Variants of a minibinder against Komagataeibacter aminopyrimidine aminohydrolase

Target, aminopyrimidine aminohydrolase: MHDWQAERDWPLLTRGLAGRLRQDCMPRWLDFVRHPFVQGMGAGTVSPDAFRNFLIQDYLYLIQYVRACALAVHKADSVAGMRHAAQLLSGILDTELSMHVAYCRGWGIEEADLEGAEESLELLAYSRFILDRAQTGDLLDLLVTMAPCLIGYAEVGARLHADPATRREGNPYWSWIALYGGDEYTALVEDGISRLEQVGAAYGAQMRYPALRREFETSVRLETAFWATARCG

Starting minibinder, 84 residues: GIEETIAAIVRLAKRIHPDITVRIVAHVDGLGGEMYILRVRYREHSVAFTAVAKATEEQNLARFRRFVRRFWGARYPYLLERLD

In silico complex, binder last:
Amino acid sequence: MHDWQAERDWPLLTRGLAGRLRQDCMPRWLDFVRHPFVQGMGAGTVSPDAFRNFLIQDYLYLIQYVRACALAVHKADSVAGMRHAAQLLSGILDTELSMHVAYCRGWGIEEADLEGAEESLELLAYSRFILDRAQTGDLLDLLVTMAPCLIGYAEVGARLHADPATRREGNPYWSWIALYGGDEYTALVEDGISRLEQVGAAYGAQMRYPALRREFETSVRLETAFWATARCG
Amino acid sequence: GIEETIAAIVRLAKRIHPDITVRIVAHVDGLGGEMYILRVRYREHSVAFTAVAKATEEQNLARFRRFVRRFWGARYPYLLERLD
Repeated sequence: MHDWQAERDWPLLTRGLAGRLRQDCMPRWLDFVRHPFVQGMGAGTVSPDAFRNFLIQDYLYLIQYVRACALAVHKADSVAGMRHAAQLLSGILDTELSMHVAYCRGWGIEEADLEGAEESLELLAYSRFILDRAQTGDLLDLLVTMAPCLIGYAEVGARLHADPATRREGNPYWSWIALYGGDEYTALVEDGISRLEQVGAAYGAQMRYPALRREFETSVRLETAFWATARCG
Repeated sequence: GIEETIAAIVRLAKRIHPDITVRIVAHVDGLGGEMYILRVRYREHSVAFTAVAKATEEQNLARFRRFVRRFWGARYPYLLERLD
């Protein structure tokens, strides 16, 4: 049994609105970031087919995440806010999506395979929830709903990087782990945490916290369920 | 081998434009065969290119030229002038 108090002290995610949401989501948050599929990636025991299935569904998810980012541009209430959201949108389209396609190719998945792939039920539930909150809520609802994806993958990467049980040599999943545990992704996450804090202050996060917490927790449950899209694990 | 191929890609990228940078960001040896993922950056845009370890240098260079055309040809058409 892990000491979740030590996990609450993880420096990147102990501050502000994001830190509070994450902490108040415990222990459910751990179901997401320490899921057996995640542990299997660290140990190198996930089957290649399960990992391929995950990559395909993660690509399809990322497309819908981009659409939510476009709604962030729409919902921003200042030119500076629009510029920040547009920079995130561009970064995901140019950098994240191209990296994902390149990574899939290393696993025998061509771009045409990705474009023709069928969405799993877990993906449909998650993406529809994100898009529903992104369309019907304000910018704060949108950012809170999207936060578990952003900060959770950083925590997965960081935890697996720090875990002495993680196999680096002979682990076909190490390059994936290295991407999400790296300084470049950490910088993106820190920017997102800062933006969430800024928008939280401007949009009344303190008074709305119970509703925001529920949205965050729903996203965490959907992220946890999303790991099951691999199925062959 | 692949180190020479990646060096050739870097040389081609610089010939296209001196401000293009290329960095290795991942080594993948999955079901699709051994590949290196290169982050290719120009101005504010950063996209990923795959170098296939078992492909020849010329095949990888041809793939890189197609990559530049596909991702930057419309936004930076002047880059196409030095592809060949």

The site was a mostly helical surface of the target, centred on the stretch from Ser90 to Glu111 and extending to Pro48, Arg52 and several residues between Pro172 and Glu184. All structures and changes in binding were predicted computationally, and none was measured in the laboratory. Each design was made from, and compared with, the best binder so far, called the template.

1. V47F replaced Val47 in the third strand of the starting binder, which had no reliable pose from which to read contacts. Predicted affinity increased, and this design became the template. Phe47 lay against target Asp94 and Ser98, suggesting that the larger ring supplied a packing surface that valine could not.

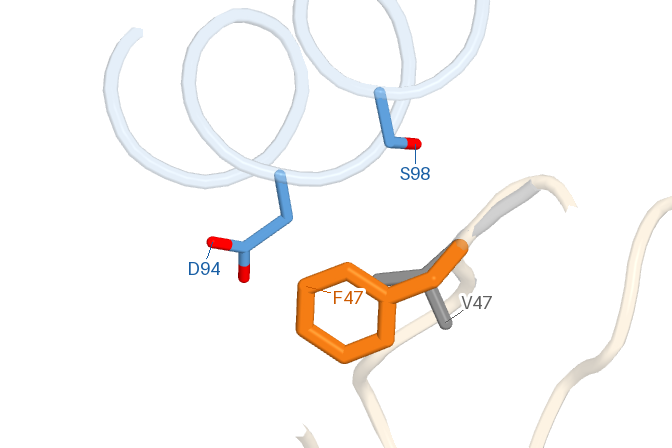
V47F is shown with target Asp94 and Ser98, with the old side chain in gray, the new one in orange and target residues in blue. Each close-up shows one of several predicted models, with close polar atoms joined by dashes; only those that persist from model to model count as bonds in the text.

2. G30W altered a loop glycine that grazed target Gly106 and Trp107, while F47S removed the ring resting on target Asp94 and Ser98. The design was predicted to bind far more weakly and was set aside. It could not be placed reliably, and either the lost ring or the added bulk in the loop may have been responsible.

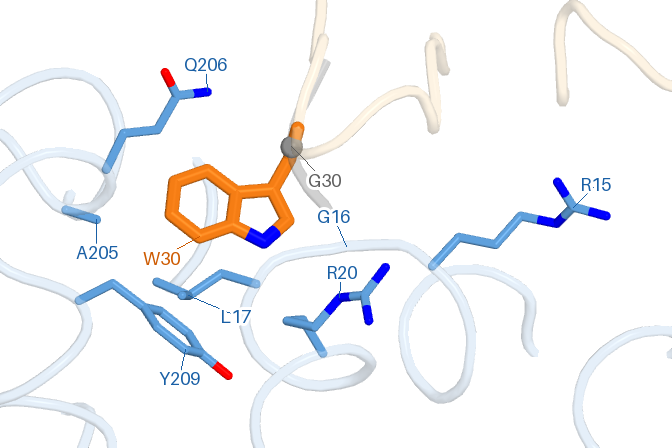
G30W is shown with the old binder laid onto the new pose, with target residues including Arg15, Arg20, Gln206 and Tyr209.

3. M35V and T50A changed the second and third strands. Met35 had packed against target Arg105 and Gly106, and Thr50 had contacted target Ala102 and hydrogen-bonded to Arg105. Predicted affinity increased greatly, and both edits were carried forward. Val35 kept the same partners, Ala50 met target Ala102 and Arg105, and binder Val52 gained contact with Arg105, although binder Gly32 lost a backbone hydrogen bond to target Gly106. Smaller side chains may have let the strands settle closer to the target helix, but neither edit was tested alone.

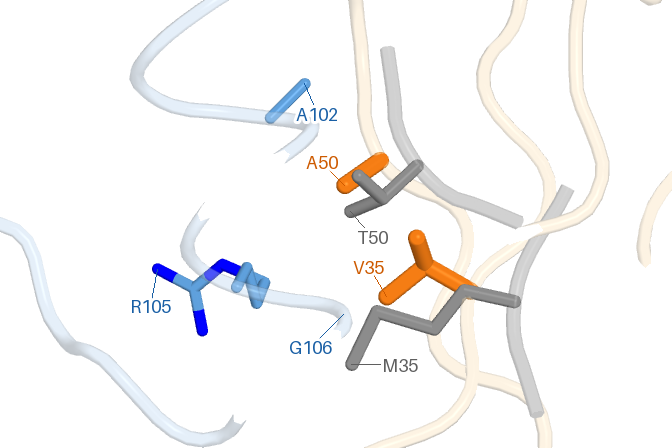
M35V and T50A are shown with target Ala102, Arg105 and Gly106.

4. This design combined D29V, R39L, F49V and A55E. Asp29 had lightly touched target Gly106 and Pro172, Arg39 had formed a salt bridge with target Glu184, Phe49 had grazed target Ala102, and Ala55 had no steady partner. The design was predicted to bind more tightly and became the template. Glu55 formed a salt bridge with target Arg105, whereas the other three new residues made only glancing contacts. Binder Ala26 gained packing on target Leu179, binder Phe71 took over from Phe47 at target Asp94 and Ser98, and binder His45 lost its hydrogen bond to Asp94. The new charge pair and rearranged packing plausibly outweighed the losses, though no single edit could be credited.

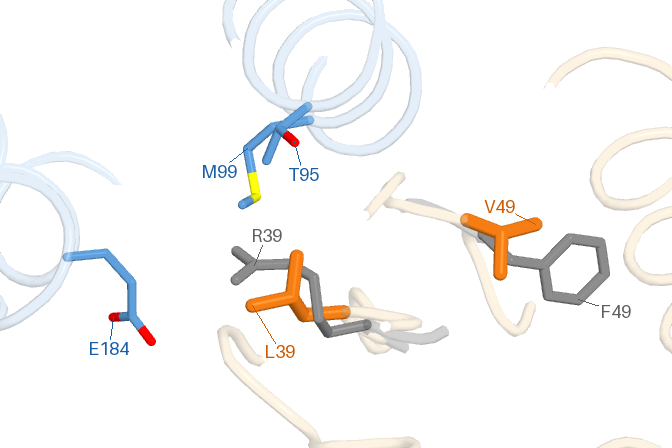
R39L and F49V are shown with target Thr95, Met99 and Glu184.

5. V52A shortened a third-strand residue that packed against target Arg105. Predicted affinity was essentially unchanged, and the template was kept. Ala52 only brushed Arg105, but binder Arg63 now lay against it, and binder Leu31 gained a backbone hydrogen bond to target Gly106. These contacts may have offset the lost packing.

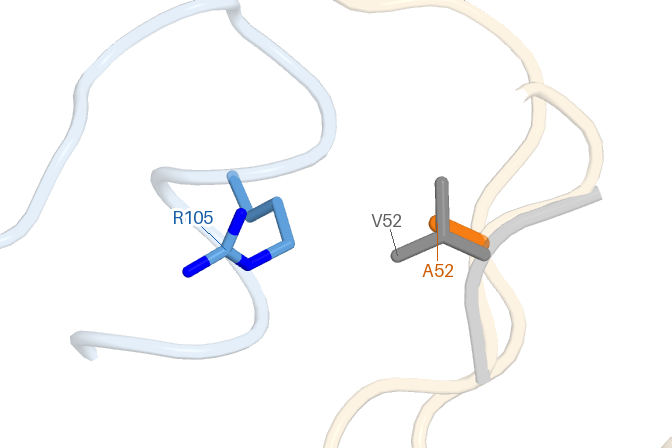
V52A is shown with target Arg105.

6. R23K exchanged a first-strand arginine that formed a salt bridge with target Glu184. The design was predicted to bind about as tightly as the template and was not adopted. Lys23 had no persistent partner, which suggested that this bridge contributed little.

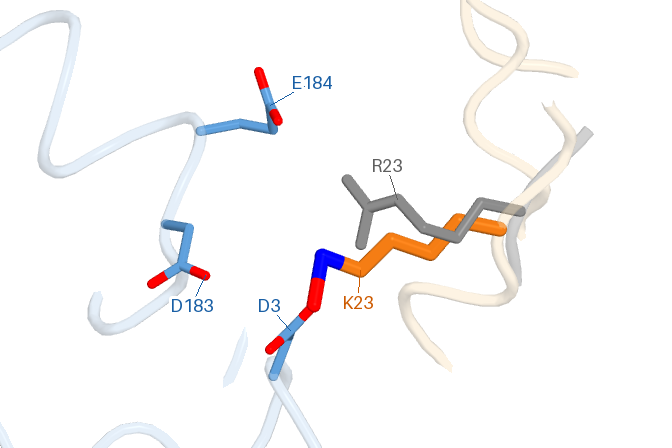
R23K is shown with target Asp3, Asp183 and Glu184.

7. G30Y was paired with V35E. Gly30 had shared a backbone hydrogen bond with target Gly106, and Val35 had rested on target Arg105 and Gly106. Predicted affinity decreased sharply, so neither edit was kept. Tyr30 packed against target Arg52 and Trp107, while Glu35 made a salt bridge to target Arg105 and a hydrogen bond to the Gly106 backbone. However, binder Leu31, Ile37 and Ala50 lost their packing on target Pro48, Met99 and Ala102, respectively. Accommodating the larger residues probably cost more nonpolar contact than their new interactions repaid.

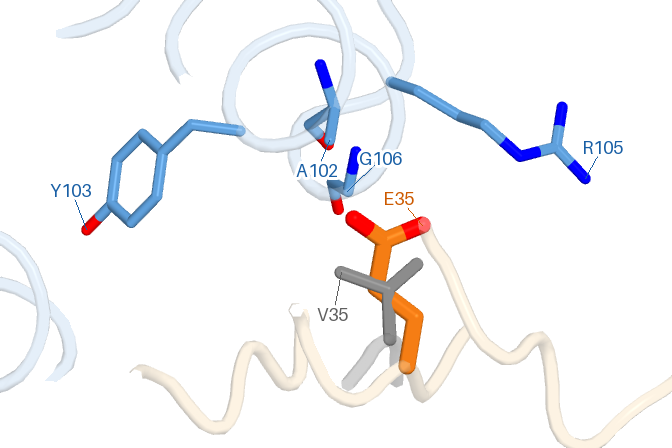
V35E is shown with target Ala102, Tyr103, Arg105 and Gly106.

8. G33E, E55D, R70V and F71H were made together. Gly33 had grazed target Gly106, Glu55 and Arg70 had formed salt bridges with target Arg105 and Glu111, respectively, and Phe71 had covered target Asp94 and Ser98. The design was predicted to bind more weakly, and the template stayed. Glu33 and Asp55 both paired with target Arg105, and binder Arg66 took over the bridge to Glu111, with Val70 making no steady contact. His71 hydrogen-bonded to target Asp94 but no longer packed on Ser98. That reduced packing was one possible cause, although no edit was isolated.

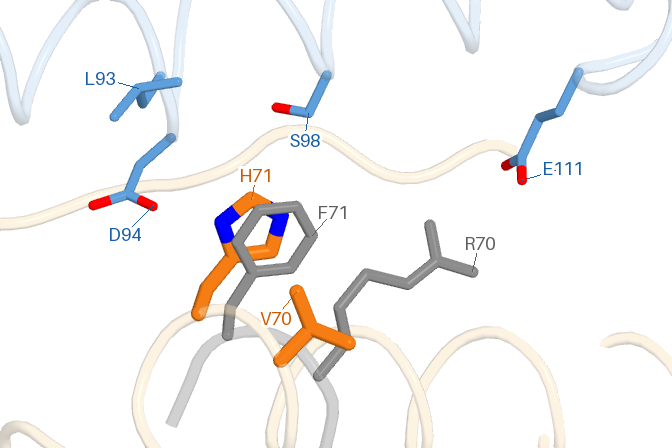
F71H and R70V are shown with target Leu93, Asp94, Ser98 and Glu111.

9. The edits were G32N, I37Q, H45R and V52L. Ile37 had packed against target Met99, Ala102 and Tyr103, and Val52 against target Arg105. Gly32 had skimmed target Gly106 to Gly108, and His45 had brushed target Ser90. A large decrease in predicted affinity followed, and the edits were dropped. No dependable pose remained to explain it, but placing a polar glutamine on a largely nonpolar patch was a plausible contributor.

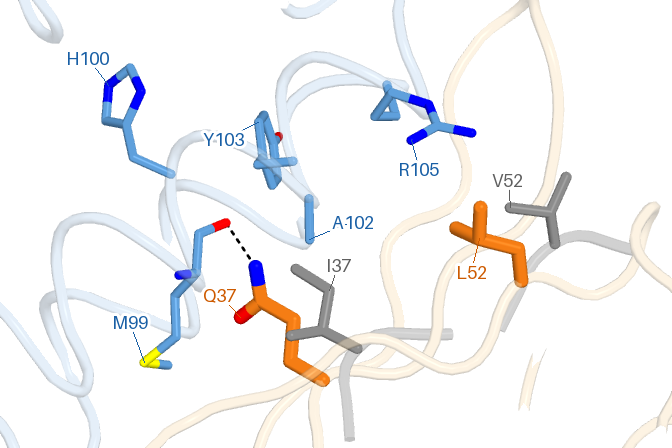
I37Q and V52L are shown with target Met99, His100, Ala102, Tyr103 and Arg105.

10. G33D and R70Y replaced the glycine beside target Gly106 and the arginine paired with target Glu111. Predicted affinity stayed about level, leaving the template in place. Asp33 formed a salt bridge with target Arg105 but sat near the like charge of target Glu110, and Tyr70 had no steady contact. The electrostatic gains and losses may have cancelled, or each may have been small.

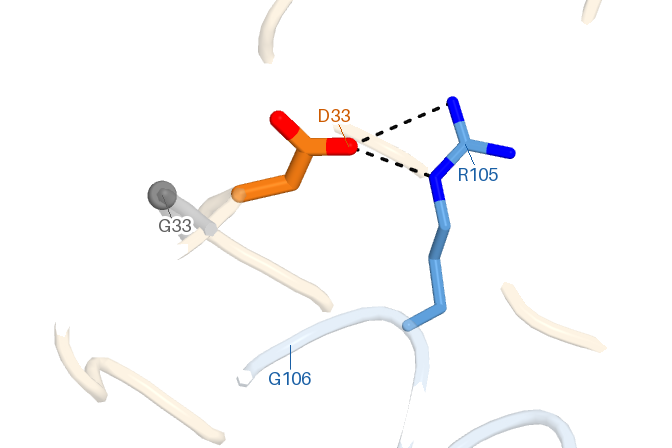
G33D is shown with target Arg105 and Gly106.

11. S46T and V52F both changed the third strand, where Ser46 had made backbone and side-chain hydrogen bonds to target Thr95 and Val52 had contacted target Arg105. This design was predicted to bind much more weakly and was discarded. Thr46 retained only the backbone bond. Phe52 still met Arg105, but binder Glu55 lost its bridge to that residue, and binder Val25 and Ile37 lost their packing on target Met99. Added bulk at either position may have lifted the strands from the helix.

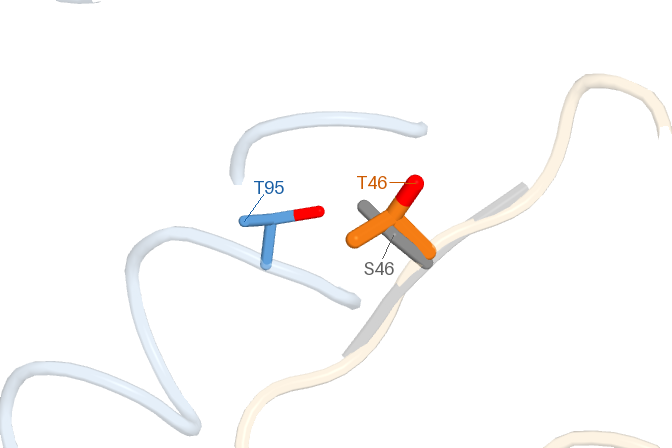
S46T is shown with target Thr95.

12. A26P replaced a first-strand alanine that rested on target Leu179. Predicted affinity decreased greatly, and the template was retained. Pro26 made only slight contact with target Ser175. Proline lacks a backbone amide hydrogen and restricts backbone geometry, so it probably distorted the strand as well as giving up the Leu179 contact.

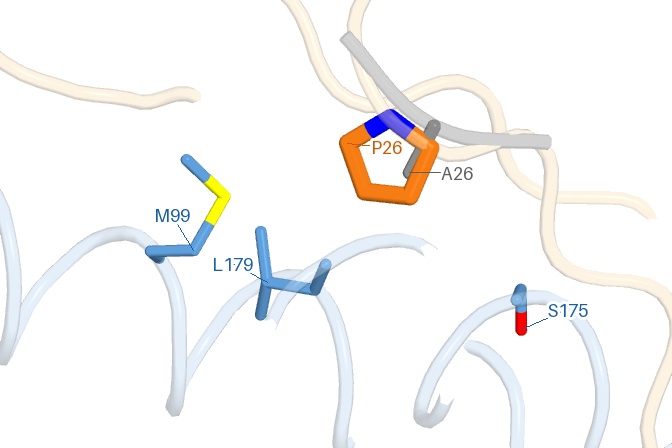
A26P is shown with target Met99, Ser175 and Leu179.

13. L31W and A50V enlarged two residues: Leu31 had packed against target Pro48 and Trp107, and Ala50 against target Ala102. There was no appreciable change in predicted affinity, and the edits were not carried forward. Trp31 kept both partners and added target Asp49 and Arg52, while Val50 added target Arg105. Both positions appeared to tolerate these larger nonpolar residues, but the extra contacts brought no net benefit.

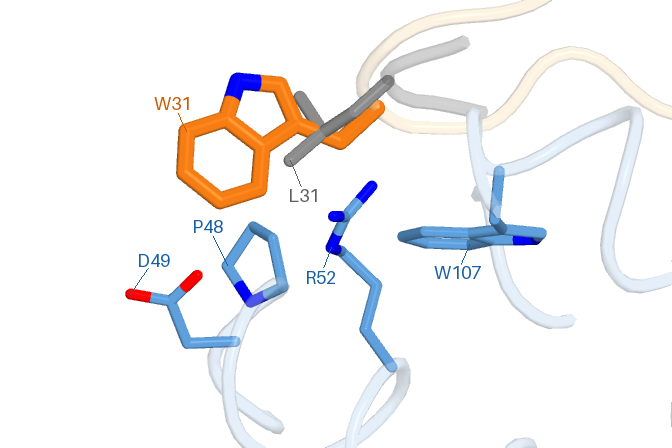
L31W is shown with target Pro48, Asp49, Arg52 and Trp107.

14. A50N and F71Q introduced amides where Ala50 had contacted target Ala102 and Phe71 had covered target Asp94 and Ser98. Far weaker binding was predicted, and the template stood. Asn50 hydrogen-bonded to the backbone of target Ala102 and packed against it and Arg105, but Gln71 scarcely reached target Asp94, and binder Ile37 lost its packing on target Met99. Polar groups seemed a poor substitute for nonpolar packing at one or both positions.

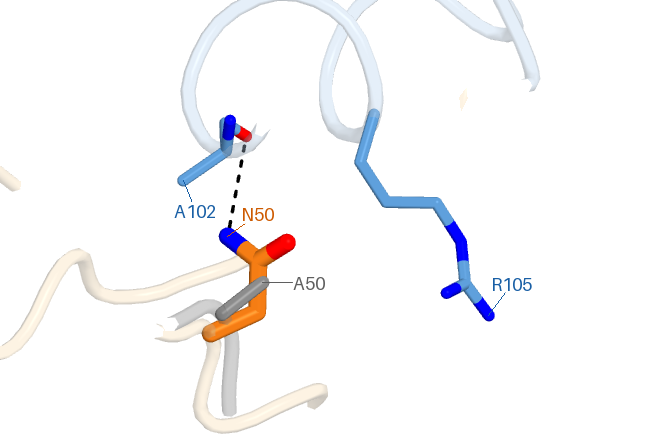
A50N is shown with target Ala102 and Arg105.

15. I37R and R75I changed the isoleucine lying on target Met99, Ala102 and Tyr103 and a loop arginine that grazed target Ser90. Predicted affinity decreased steeply, and neither edit was kept. The binder adopted a different pose, in which Arg37 formed a salt bridge with target Asp77, hydrogen-bonded to the backbone of target Ala202 and lay against target Tyr203. Ile75 had no steady partner. The cost of burying a charge on the original nonpolar patch may have driven the move.

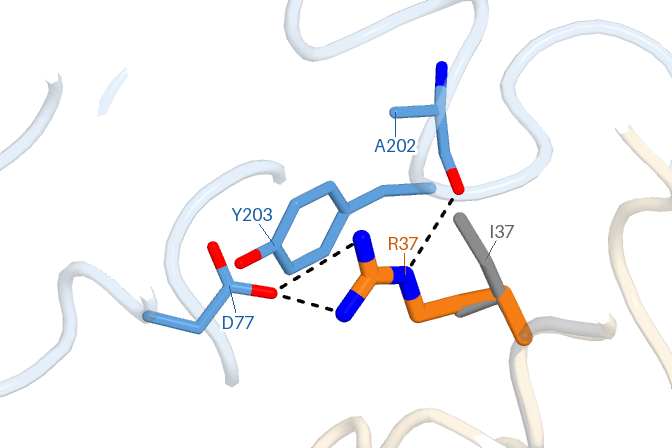
I37R is shown with the old binder laid onto the new pose, with target Asp77, Ala202 and Tyr203.

Design 4 was the best overall, carrying D29V, M35V, R39L, V47F, F49V, T50A and A55E. It had a confidently modelled interface and was predicted to bind far more tightly than the start.

Final sequence: GIEETIAAIVRLAKRIHPDITVRIVAHVVGLGGEVYILLVRYREHSFAVAAVAKETEEQNLARFRRFVRRFWGARYPYLLERLD

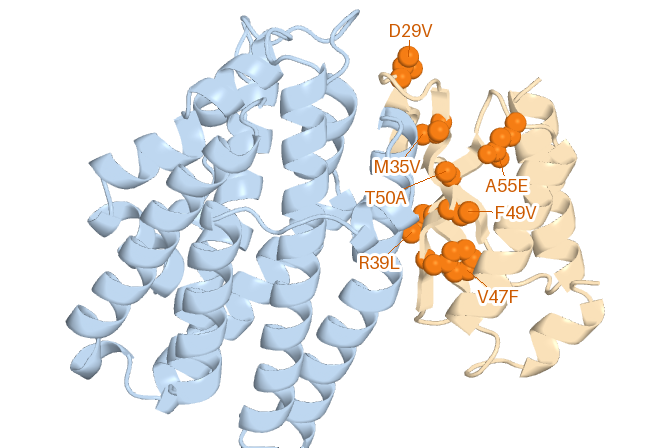
The final complex is shown with the target in pale blue, the binder in pale orange and side chains that differ from the start as orange spheres.

The predictions favored compact nonpolar side chains on strands laid against the target helix: binder Val25, Val28, Val35, Ile37, Ala48 and Ala50 together covered target Met99, Ala102, Tyr103, Arg105 and Gly106. Around these, binder Ala26 met target Leu179, and leucine or tryptophan at binder position 31 covered target Pro48 and Trp107. A phenylalanine over target Asp94 and Ser98 was also favored, supplied first by binder position 47 and finally by 71. Binder Gly30, Ser46 and Ala48 added hydrogen bonds to target Gly106, Thr95 and Ser98, respectively. Binder Glu55 paired with target Arg105, whereas the salt bridges from binder Arg23 and Arg70 appeared dispensable.

In the binder, the predictions disfavored proline at position 26. On the less certain evidence of combined edits, they also disfavored polar or charged residues at 35, 37, 50 and 71, aromatic residues at 30, and enlargement of Ser46 or Val52. Designs that added hydrogen bonds or salt bridges but gave up Ile37's packing on target Met99 were predicted to bind far more weakly.